Designing a Minibinder Against the Lipoprotein Pal

The target is the peptidoglycan-associated lipoprotein Pal from Rhodobacterales.

Target sequence: MLFAANQTTLSGDARAVLARQAEWLNKHGNFSAVVQGHAEETGTREYNLALGARRASAVQEYLVAQGVSSDRIRTLSFGKERPAEICSNESCYAQNRRAVTVVSDTGAGT

Starting binder sequence: MSAAERHIDNYLRKGGTPEQLLRALRKKIVKLLTAMTEGGKNLPYVQRQFDFYSEVLDKAEAWVKRNQ

Co-folded model of the target and the binder:
Amino acid sequence: MLFAANQTTLSGDARAVLARQAEWLNKHGNFSAVVQGHAEETGTREYNLALGARRASAVQEYLVAQGVSSDRIRTLSFGKERPAEICSNESCYAQNRRAVTVVSDTGAGT
Amino acid sequence: MSAAERHIDNYLRKGGTPEQLLRALRKKIVKLLTAMTEGGKNLPYVQRQFDFYSEVLDKAEAWVKRNQ
Repeated sequence: MLFAANQTTLSGDARAVLARQAEWLNKHGNFSAVVQGHAEETGTREYNLALGARRASAVQEYLVAQGVSSDRIRTLSFGKERPAEICSNESCYAQNRRAVTVVSDTGAGT
Repeated sequence: MSAAERHIDNYLRKGGTPEQLLRALRKKIVKLLTAMTEGGKNLPYVQRQFDFYSEVLDKAEAWVKRNQ
């Protein structure tokens, strides 16, 4: 899911994708999710770490609103340290303004 | 017979176990769920694949429940 610069607002397309994920997670209670937040390369590491964390929280909040138990969702922020592409232009920076939901079978989950 | 049911039937006929089938389906679906959030040009294709394999999984789970 992609974000605008310095934003944590979910688009309509992002919400549609997350609603489908939530529906599946609600049917399969032995799975959990890790939401990985990212930011573009511009700015400080500390700023981008915080931005990634807020992006991951926005995704988590939406999944919880769709009925997924909060203890089945973890959030992580990579800030700018895990770019999809290494960048020098705006088109490329936009690809790093993202959050990715990684679903896994954790069994009991803790 | 649906394509989903044929998929299950073919897997079991080739000697696969129900547990192996469920594990393979869940692994596939988890990858598709992740791919849906990465963004990209193939989103419509990924969503179709997710819909198909989700149906296969639902039917396979129901079958296993009936046969326990």

All structures and binding effects described here are computed predictions, not experimental measurements.

The first mutant of the binder, R26Q/E38K/L43M/D51N, comes out behind the starting design in the prediction. In the binder's third helix, Asp51 forms a salt bridge with Pal's Arg20, which the uncharged Asn51 reduces to a hydrogen bond. Loop residue 38 largely withdraws from Pal's Val100, and Met43 loses a faint contact with Pal's Val17, while Gln26 still rests against Pal's Phe31. A new salt bridge from the binder's Asp58 to Pal's Lys27 does not compensate. The lost charge pair is a plausible cause, but no substitution is isolated.

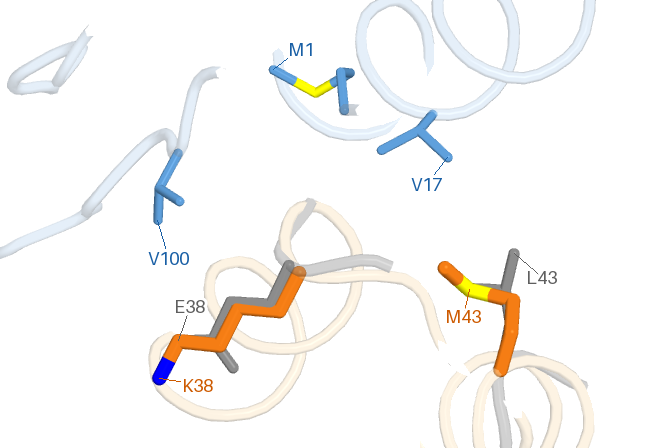
E38K and L43M near Pal's Met1, Val17 and Val100, with old side chains gray, new ones orange and target residues blue. Each close-up shows one of several predicted models, with close polar atoms joined by dashes; only those that persist from model to model count as bonds in the text.

With V30N, computed binding goes down. Val30, in the binder's second helix, lies against Pal's Phe31 and Val103. Asparagine trades these nonpolar contacts for a hydrogen bond to the Val103 backbone. The binder's Leu33 also loses its hold on Pal's Gln21 and Trp24, and its Thr37 loses a backbone hydrogen bond to Pal's Met1. An amide probably suits this hydrophobic patch poorly.

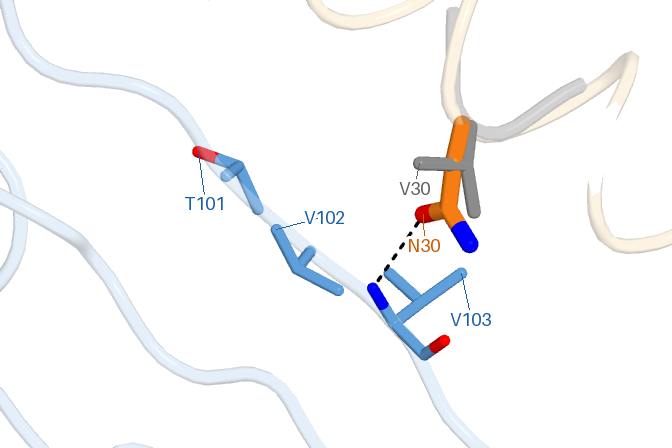
V30N beside Pal's Thr101, Val102 and Val103, with the old binder laid onto the new pose.

E61M leaves the prediction essentially unchanged. Glutamate and methionine alike only graze Pal's His28 from this third-helix position, so a nonpolar side chain seems to find little to bury against.

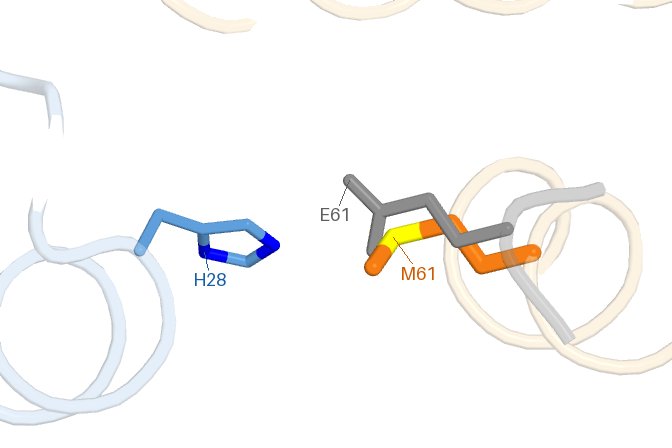
E61M near Pal's His28.

The mutant F50Y is also level with the starting design. Phe50, in the third helix, sits against Pal's Arg20 and Trp24. Tyrosine, with its added hydroxyl, only brushes them, but the binder's Leu57 now meets Trp24, which may offset the loss.

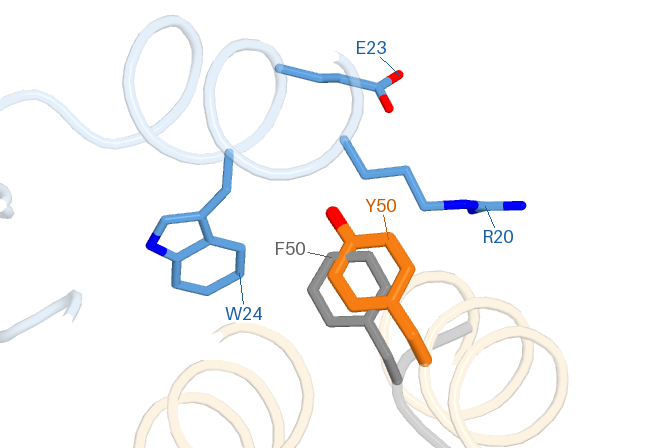
F50Y with Pal's Arg20, Glu23 and Trp24.

For L33F, computed binding holds steady. Leu33, in the second helix, contacts Pal's Gln21, Trp24 and Val103 and makes a backbone hydrogen bond with Gln21. Phenylalanine keeps all of this and reaches Pal's Leu25 and Thr101 too. Polar links appear from the binder's Arg26, Ser54 and Asp58 to Pal's Asp105, Trp24 and His28, respectively, while its Val30 leaves Pal's Phe31. The site accepts a larger side chain, but the extra contacts bring no predicted gain.

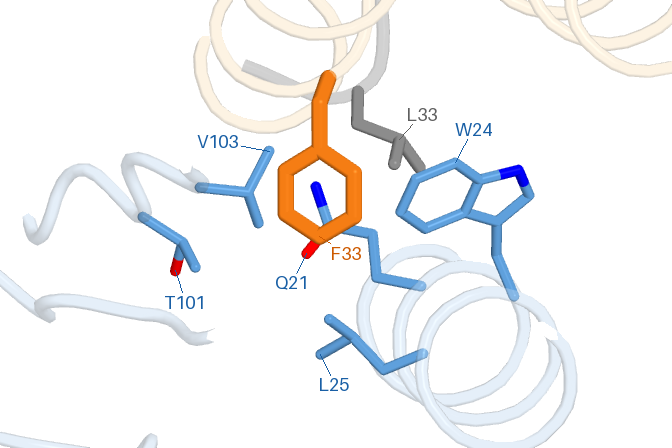
L33F among Pal's Gln21, Trp24, Leu25, Thr101 and Val103.

T37M/F50M/D51E/D58Q comes out far behind in the prediction. The binder can no longer be placed reliably on Pal, so only the old contacts can be read. Thr37, at the end of the second helix, hydrogen-bonds to the backbone of Pal's Met1 and Thr101, and a long methionine may not fit there. The mutant also removes the Phe50 ring, lengthens the acid paired with Pal's Arg20, and neutralizes Asp58 near Pal's Lys27. Any of these could contribute.

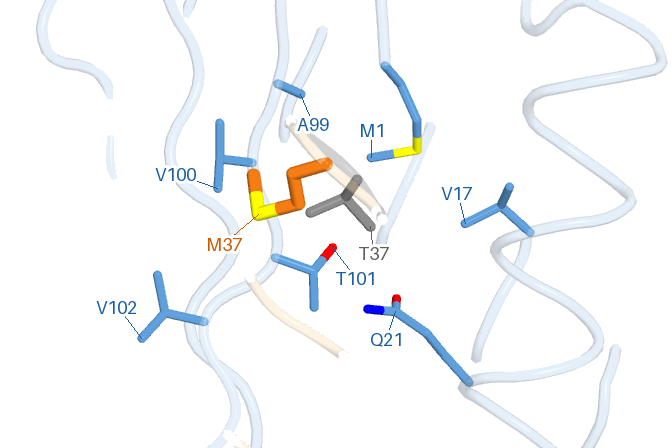
T37M laid onto the earlier design's pose, with Pal's Met1, Val17, Gln21 and Ala99 through Val102.

E61N makes no appreciable difference to computed binding. The shorter, neutral asparagine gives up the faint contact with Pal's His28, which suggests that this contact contributes little.

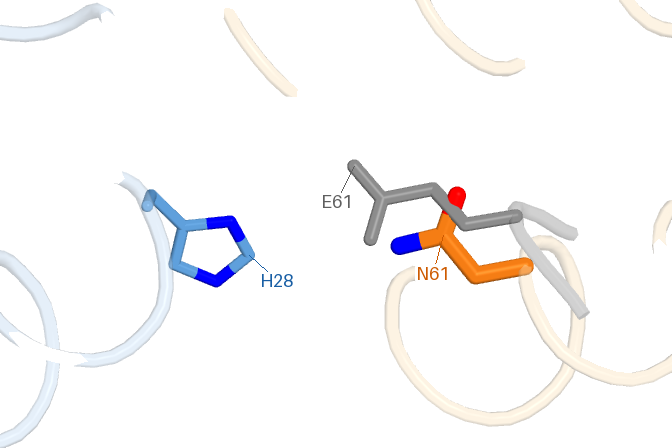
E61N near Pal's His28.

With L33N, the prediction again stays about where it was. Asparagine hydrogen-bonds to Pal's Gln21 and still touches Val103, but it loses leucine's contact with Pal's Trp24. The binder's Asp58 gains a hydrogen bond to Pal's His28. Position 33 borders both polar and nonpolar groups, which may be why leucine, phenylalanine and asparagine all serve.

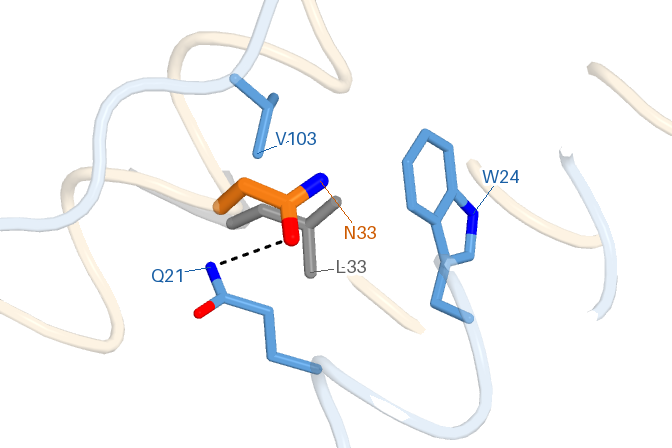
L33N with Pal's Gln21, Trp24 and Val103.

G39P raises computed binding and becomes the best design so far. Gly39, in the loop after the second helix, hardly reaches Pal's Met1, whereas the proline ring settles against Pal's Arg98. The binder's Asp58 gains a salt bridge to Pal's Lys27, although the side chain of its Thr37 no longer lies against Pal's Thr101. Proline probably helps by adding contact surface and by restricting a flexible loop, which lowers the cost of ordering it.

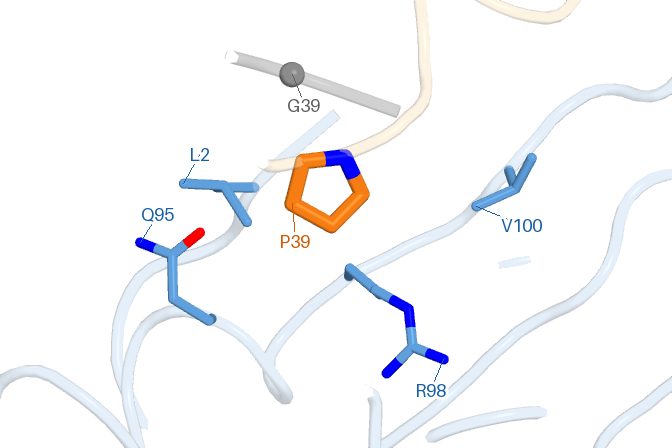
G39P with Pal's Leu2, Gln95, Arg98 and Val100.

Built on the Pro39 design, V30L/Q47T/V56A/D58E comes out behind it in the prediction. Leu30 keeps Pal's Phe31 and Val103 and exchanges Trp24 for Ser104. In the third helix, Thr47 makes firmer contact with Pal's Arg20 than glutamine did, and position 56 stays clear of the target. Glu58 carries the same charge as aspartate but fails to keep the salt bridge to Pal's Lys27. Side-chain length may matter for that pair, though its share of the decline is unknown.

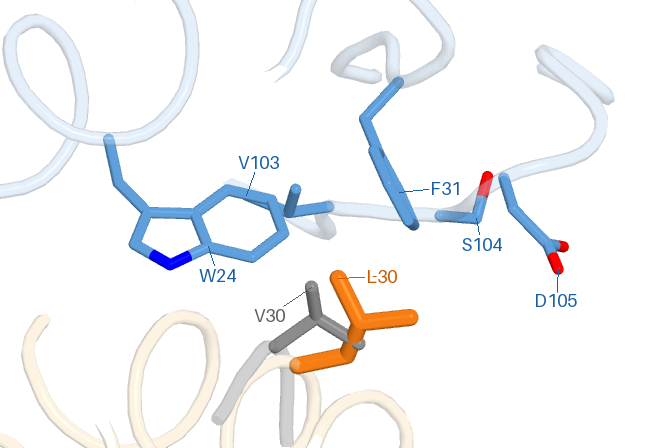
V30L with Pal's Trp24, Phe31, Val103, Ser104 and Asp105.

V30N, now made alongside Pro39, lowers computed binding. This time asparagine stays against Pal's Phe31 and Val103 and reaches Ser104, but it loses Trp24 and forms no hydrogen bond to the target. Both V30N results fit the idea that an amide pays more to shed its water here than it recovers at the interface.

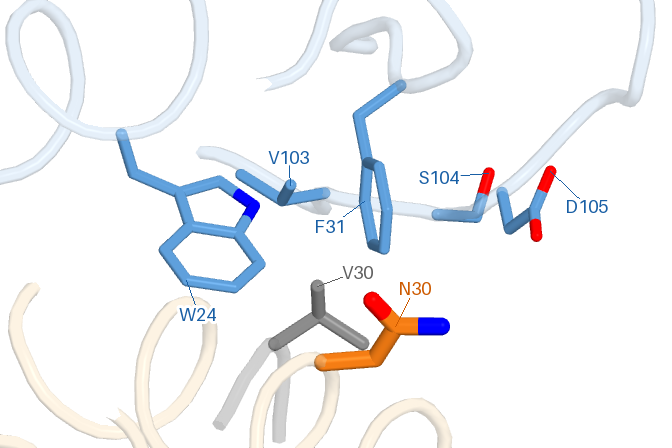
V30N with Pal's Trp24, Phe31, Val103, Ser104 and Asp105.

For I29P/L33K/T34S/E38K, computed binding falls sharply, and no dependable bound arrangement emerges. In the best design so far, the binder's Ile29 and Leu33 both meet Pal's Trp24, Thr34 lies along Pal's Val102 and hydrogen-bonds to the Val103 backbone, and Glu38 covers Pal's Val100. Proline lacks the backbone NH that a helix needs, so Pro29 could distort the segment carrying these contacts. Lys33 would also bring a charge into a largely nonpolar site. These explanations cannot be separated from the effects of the other two substitutions.

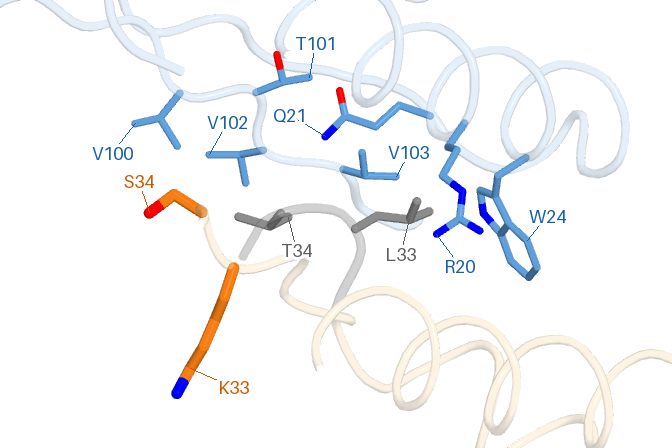
L33K and T34S laid onto the earlier design's pose, with Pal's Arg20, Gln21, Trp24 and Val100 through Val103.

The mutant I29L/P39A/L57M/D58E comes out behind in the prediction. Leu29 and Met57 preserve contact with Pal's Trp24, but Ala39 loses Pal's Arg98 and Glu58 loses Pal's Lys27. The binder's Thr37 regains contact with Pal's Thr101 while dropping its hydrogen bond to that residue's backbone. The result agrees with the earlier benefit of proline, although it does not test position 39 alone.

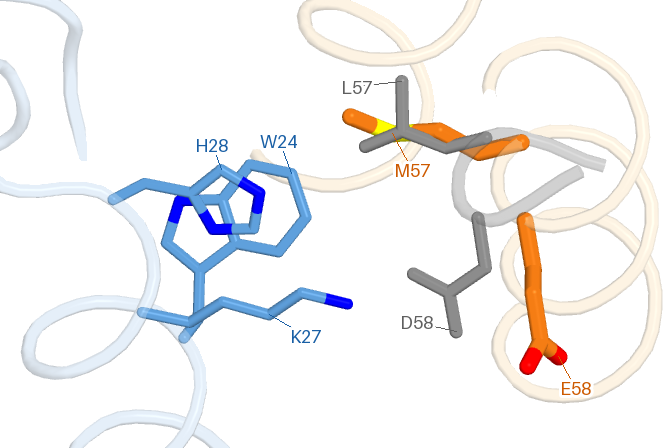
L57M and D58E with Pal's Trp24, Lys27 and His28.

T37S leaves computed binding much as it was. Serine retains the contact with Pal's Met1 and the hydrogen bonds to the backbone of Met1 and Thr101. Threonine's methyl group thus appears dispensable when a small hydroxyl-bearing side chain remains.

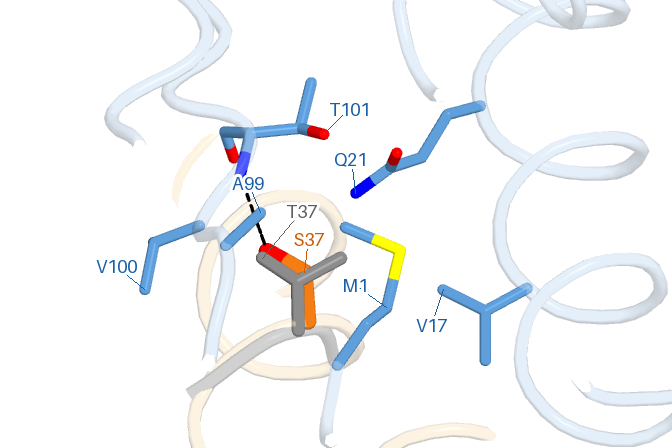
T37S with Pal's Met1, Val17, Gln21, Ala99, Val100 and Thr101.

V30A draws level with the best design so far in the prediction. Alanine loses Pal's Trp24 but still touches Phe31 and Val103, and the binder's Leu33 picks up Pal's Arg20. Since alanine is tolerated, asparagine's penalty more likely reflects its polarity, or its weaker preference for helices, than the loss of valine's bulk.

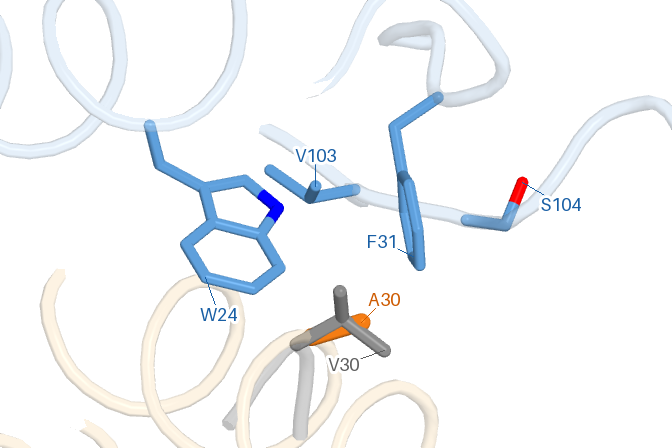
V30A with Pal's Trp24, Phe31, Val103 and Ser104.

R26A has no clear effect on computed binding. Arg26, in the second helix, leans on Pal's Phe31, and alanine scarcely reaches that ring. The long side chain seems to add little in this design.

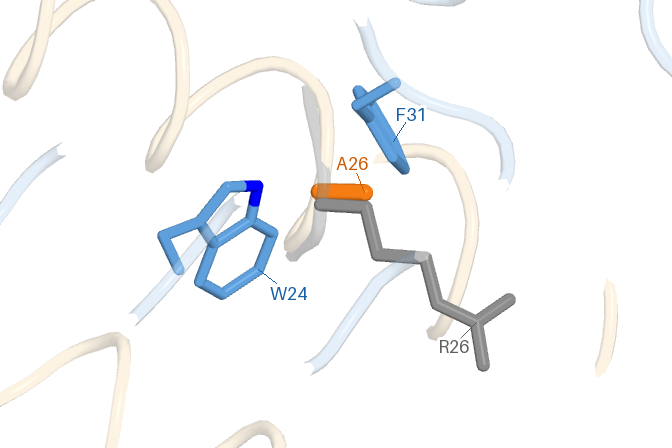
R26A near Pal's Trp24 and Phe31.

With L57Y, computed binding goes up, and this mutant, which retains Pro39, becomes the best design so far. Leu57, in the third helix, contacts Pal's Trp24, while tyrosine spans both Trp24 and His28. Elsewhere, the binder's Ser54 meets Trp24, its Val30 reaches Pal's Ser104, and its Arg26 forms a salt bridge with Pal's Asp105. A broad aromatic ring probably covers these target rings better than leucine does, and it may help seat both helices.

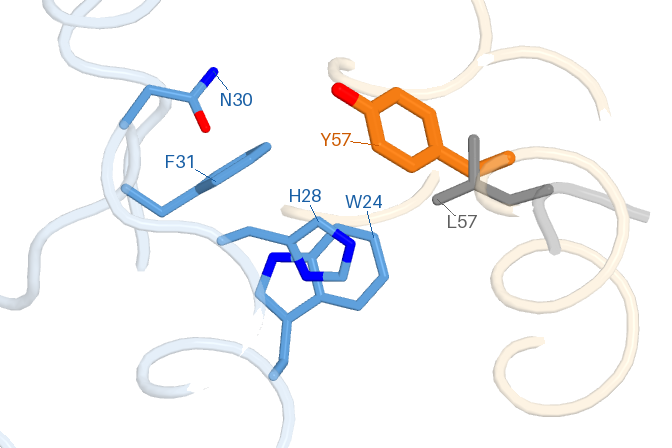
L57Y with Pal's Trp24, His28, Asn30 and Phe31.

Added to the Pro39 and Tyr57 design, E61K neither raises nor lowers computed binding noticeably. Lysine skims Pal's His28 as glutamate did. Acidic, basic, polar and nonpolar residues have now behaved alike here, as expected at the rim of an interface.

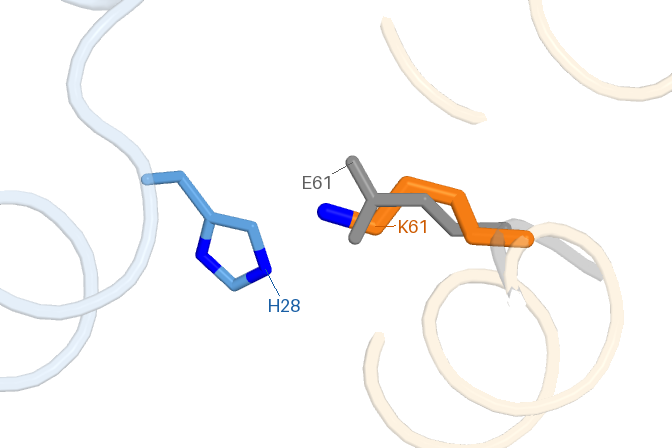
E61K near Pal's His28.

T37S/Q47S/S54A/E61K comes out ahead in the prediction and is carried forward. Ser37 keeps the hydrogen bonds to Pal's Met1 and Thr101. Position 47 shifts its light contact from Pal's Val17 to Arg20, Ala54 rests on Pal's Trp24 as serine did, and Lys61 brushes Pal's His28 and Thr110. These small changes do not explain the gain. T37S and E61K were each neutral alone, which points toward Q47S, S54A or the combination. Alanine favors helices and is a natural neighbor for tryptophan, but its role is not isolated.

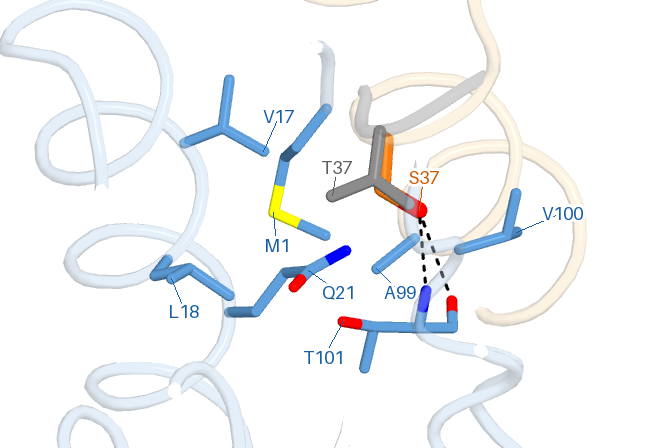
T37S with Pal's Met1, Val17, Leu18, Gln21, Ala99, Val100 and Thr101.

This last mutant is the best design overall. It differs from the start by T37S/G39P/Q47S/S54A/L57Y/E61K and comes out far ahead of it in the prediction, with a confidently modelled interface.

Final binder sequence: MSAAERHIDNYLRKGGTPEQLLRALRKKIVKLLTAMSEPGKNLPYVSRQFDFYAEVYDKAKAWVKRNQ

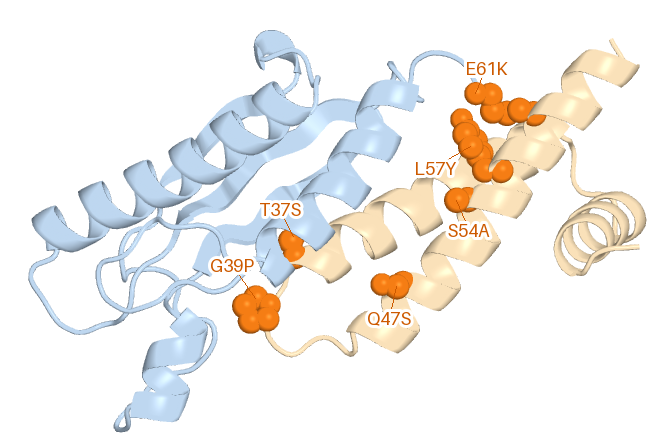
The final complex, with Pal pale blue, the binder pale orange and the side chains that differ from the start as orange spheres.

The predictions favor a binder that surrounds Pal's Trp24 with largely nonpolar side chains, supplied here by Ile29, Leu33, Phe50, Ala54 and Tyr57. Tyrosine at 57 extends this cover to Pal's His28 and, in the final model, hydrogen-bonds to the backbone of Pal's Thr110. Binder position 30 suits a small nonpolar residue, valine or alanine, against Pal's Phe31 and Val103, while position 33 is more permissive.

Along Pal's strand and N-terminus, the favored designs keep Thr34 and a serine or threonine at 37, which hydrogen-bond to the target backbone. Glu38 covers Pal's Val100, and proline at 39 fits against Pal's Leu2 and Arg98. Aspartates at binder positions 51 and 58 pair with Pal's Arg20 and Lys27, though neither was tested alone. Position 61 accepts varied chemistry, and Arg26 was dispensable when tested, before it paired with Pal's Asp105.

The clearest substitution to avoid is asparagine at binder position 30. On the weaker evidence of combined mutants, the predictions also disfavor proline within the second helix, lysine at 33 or 38, a bulky residue at 37, and replacing either aspartate, even with glutamate.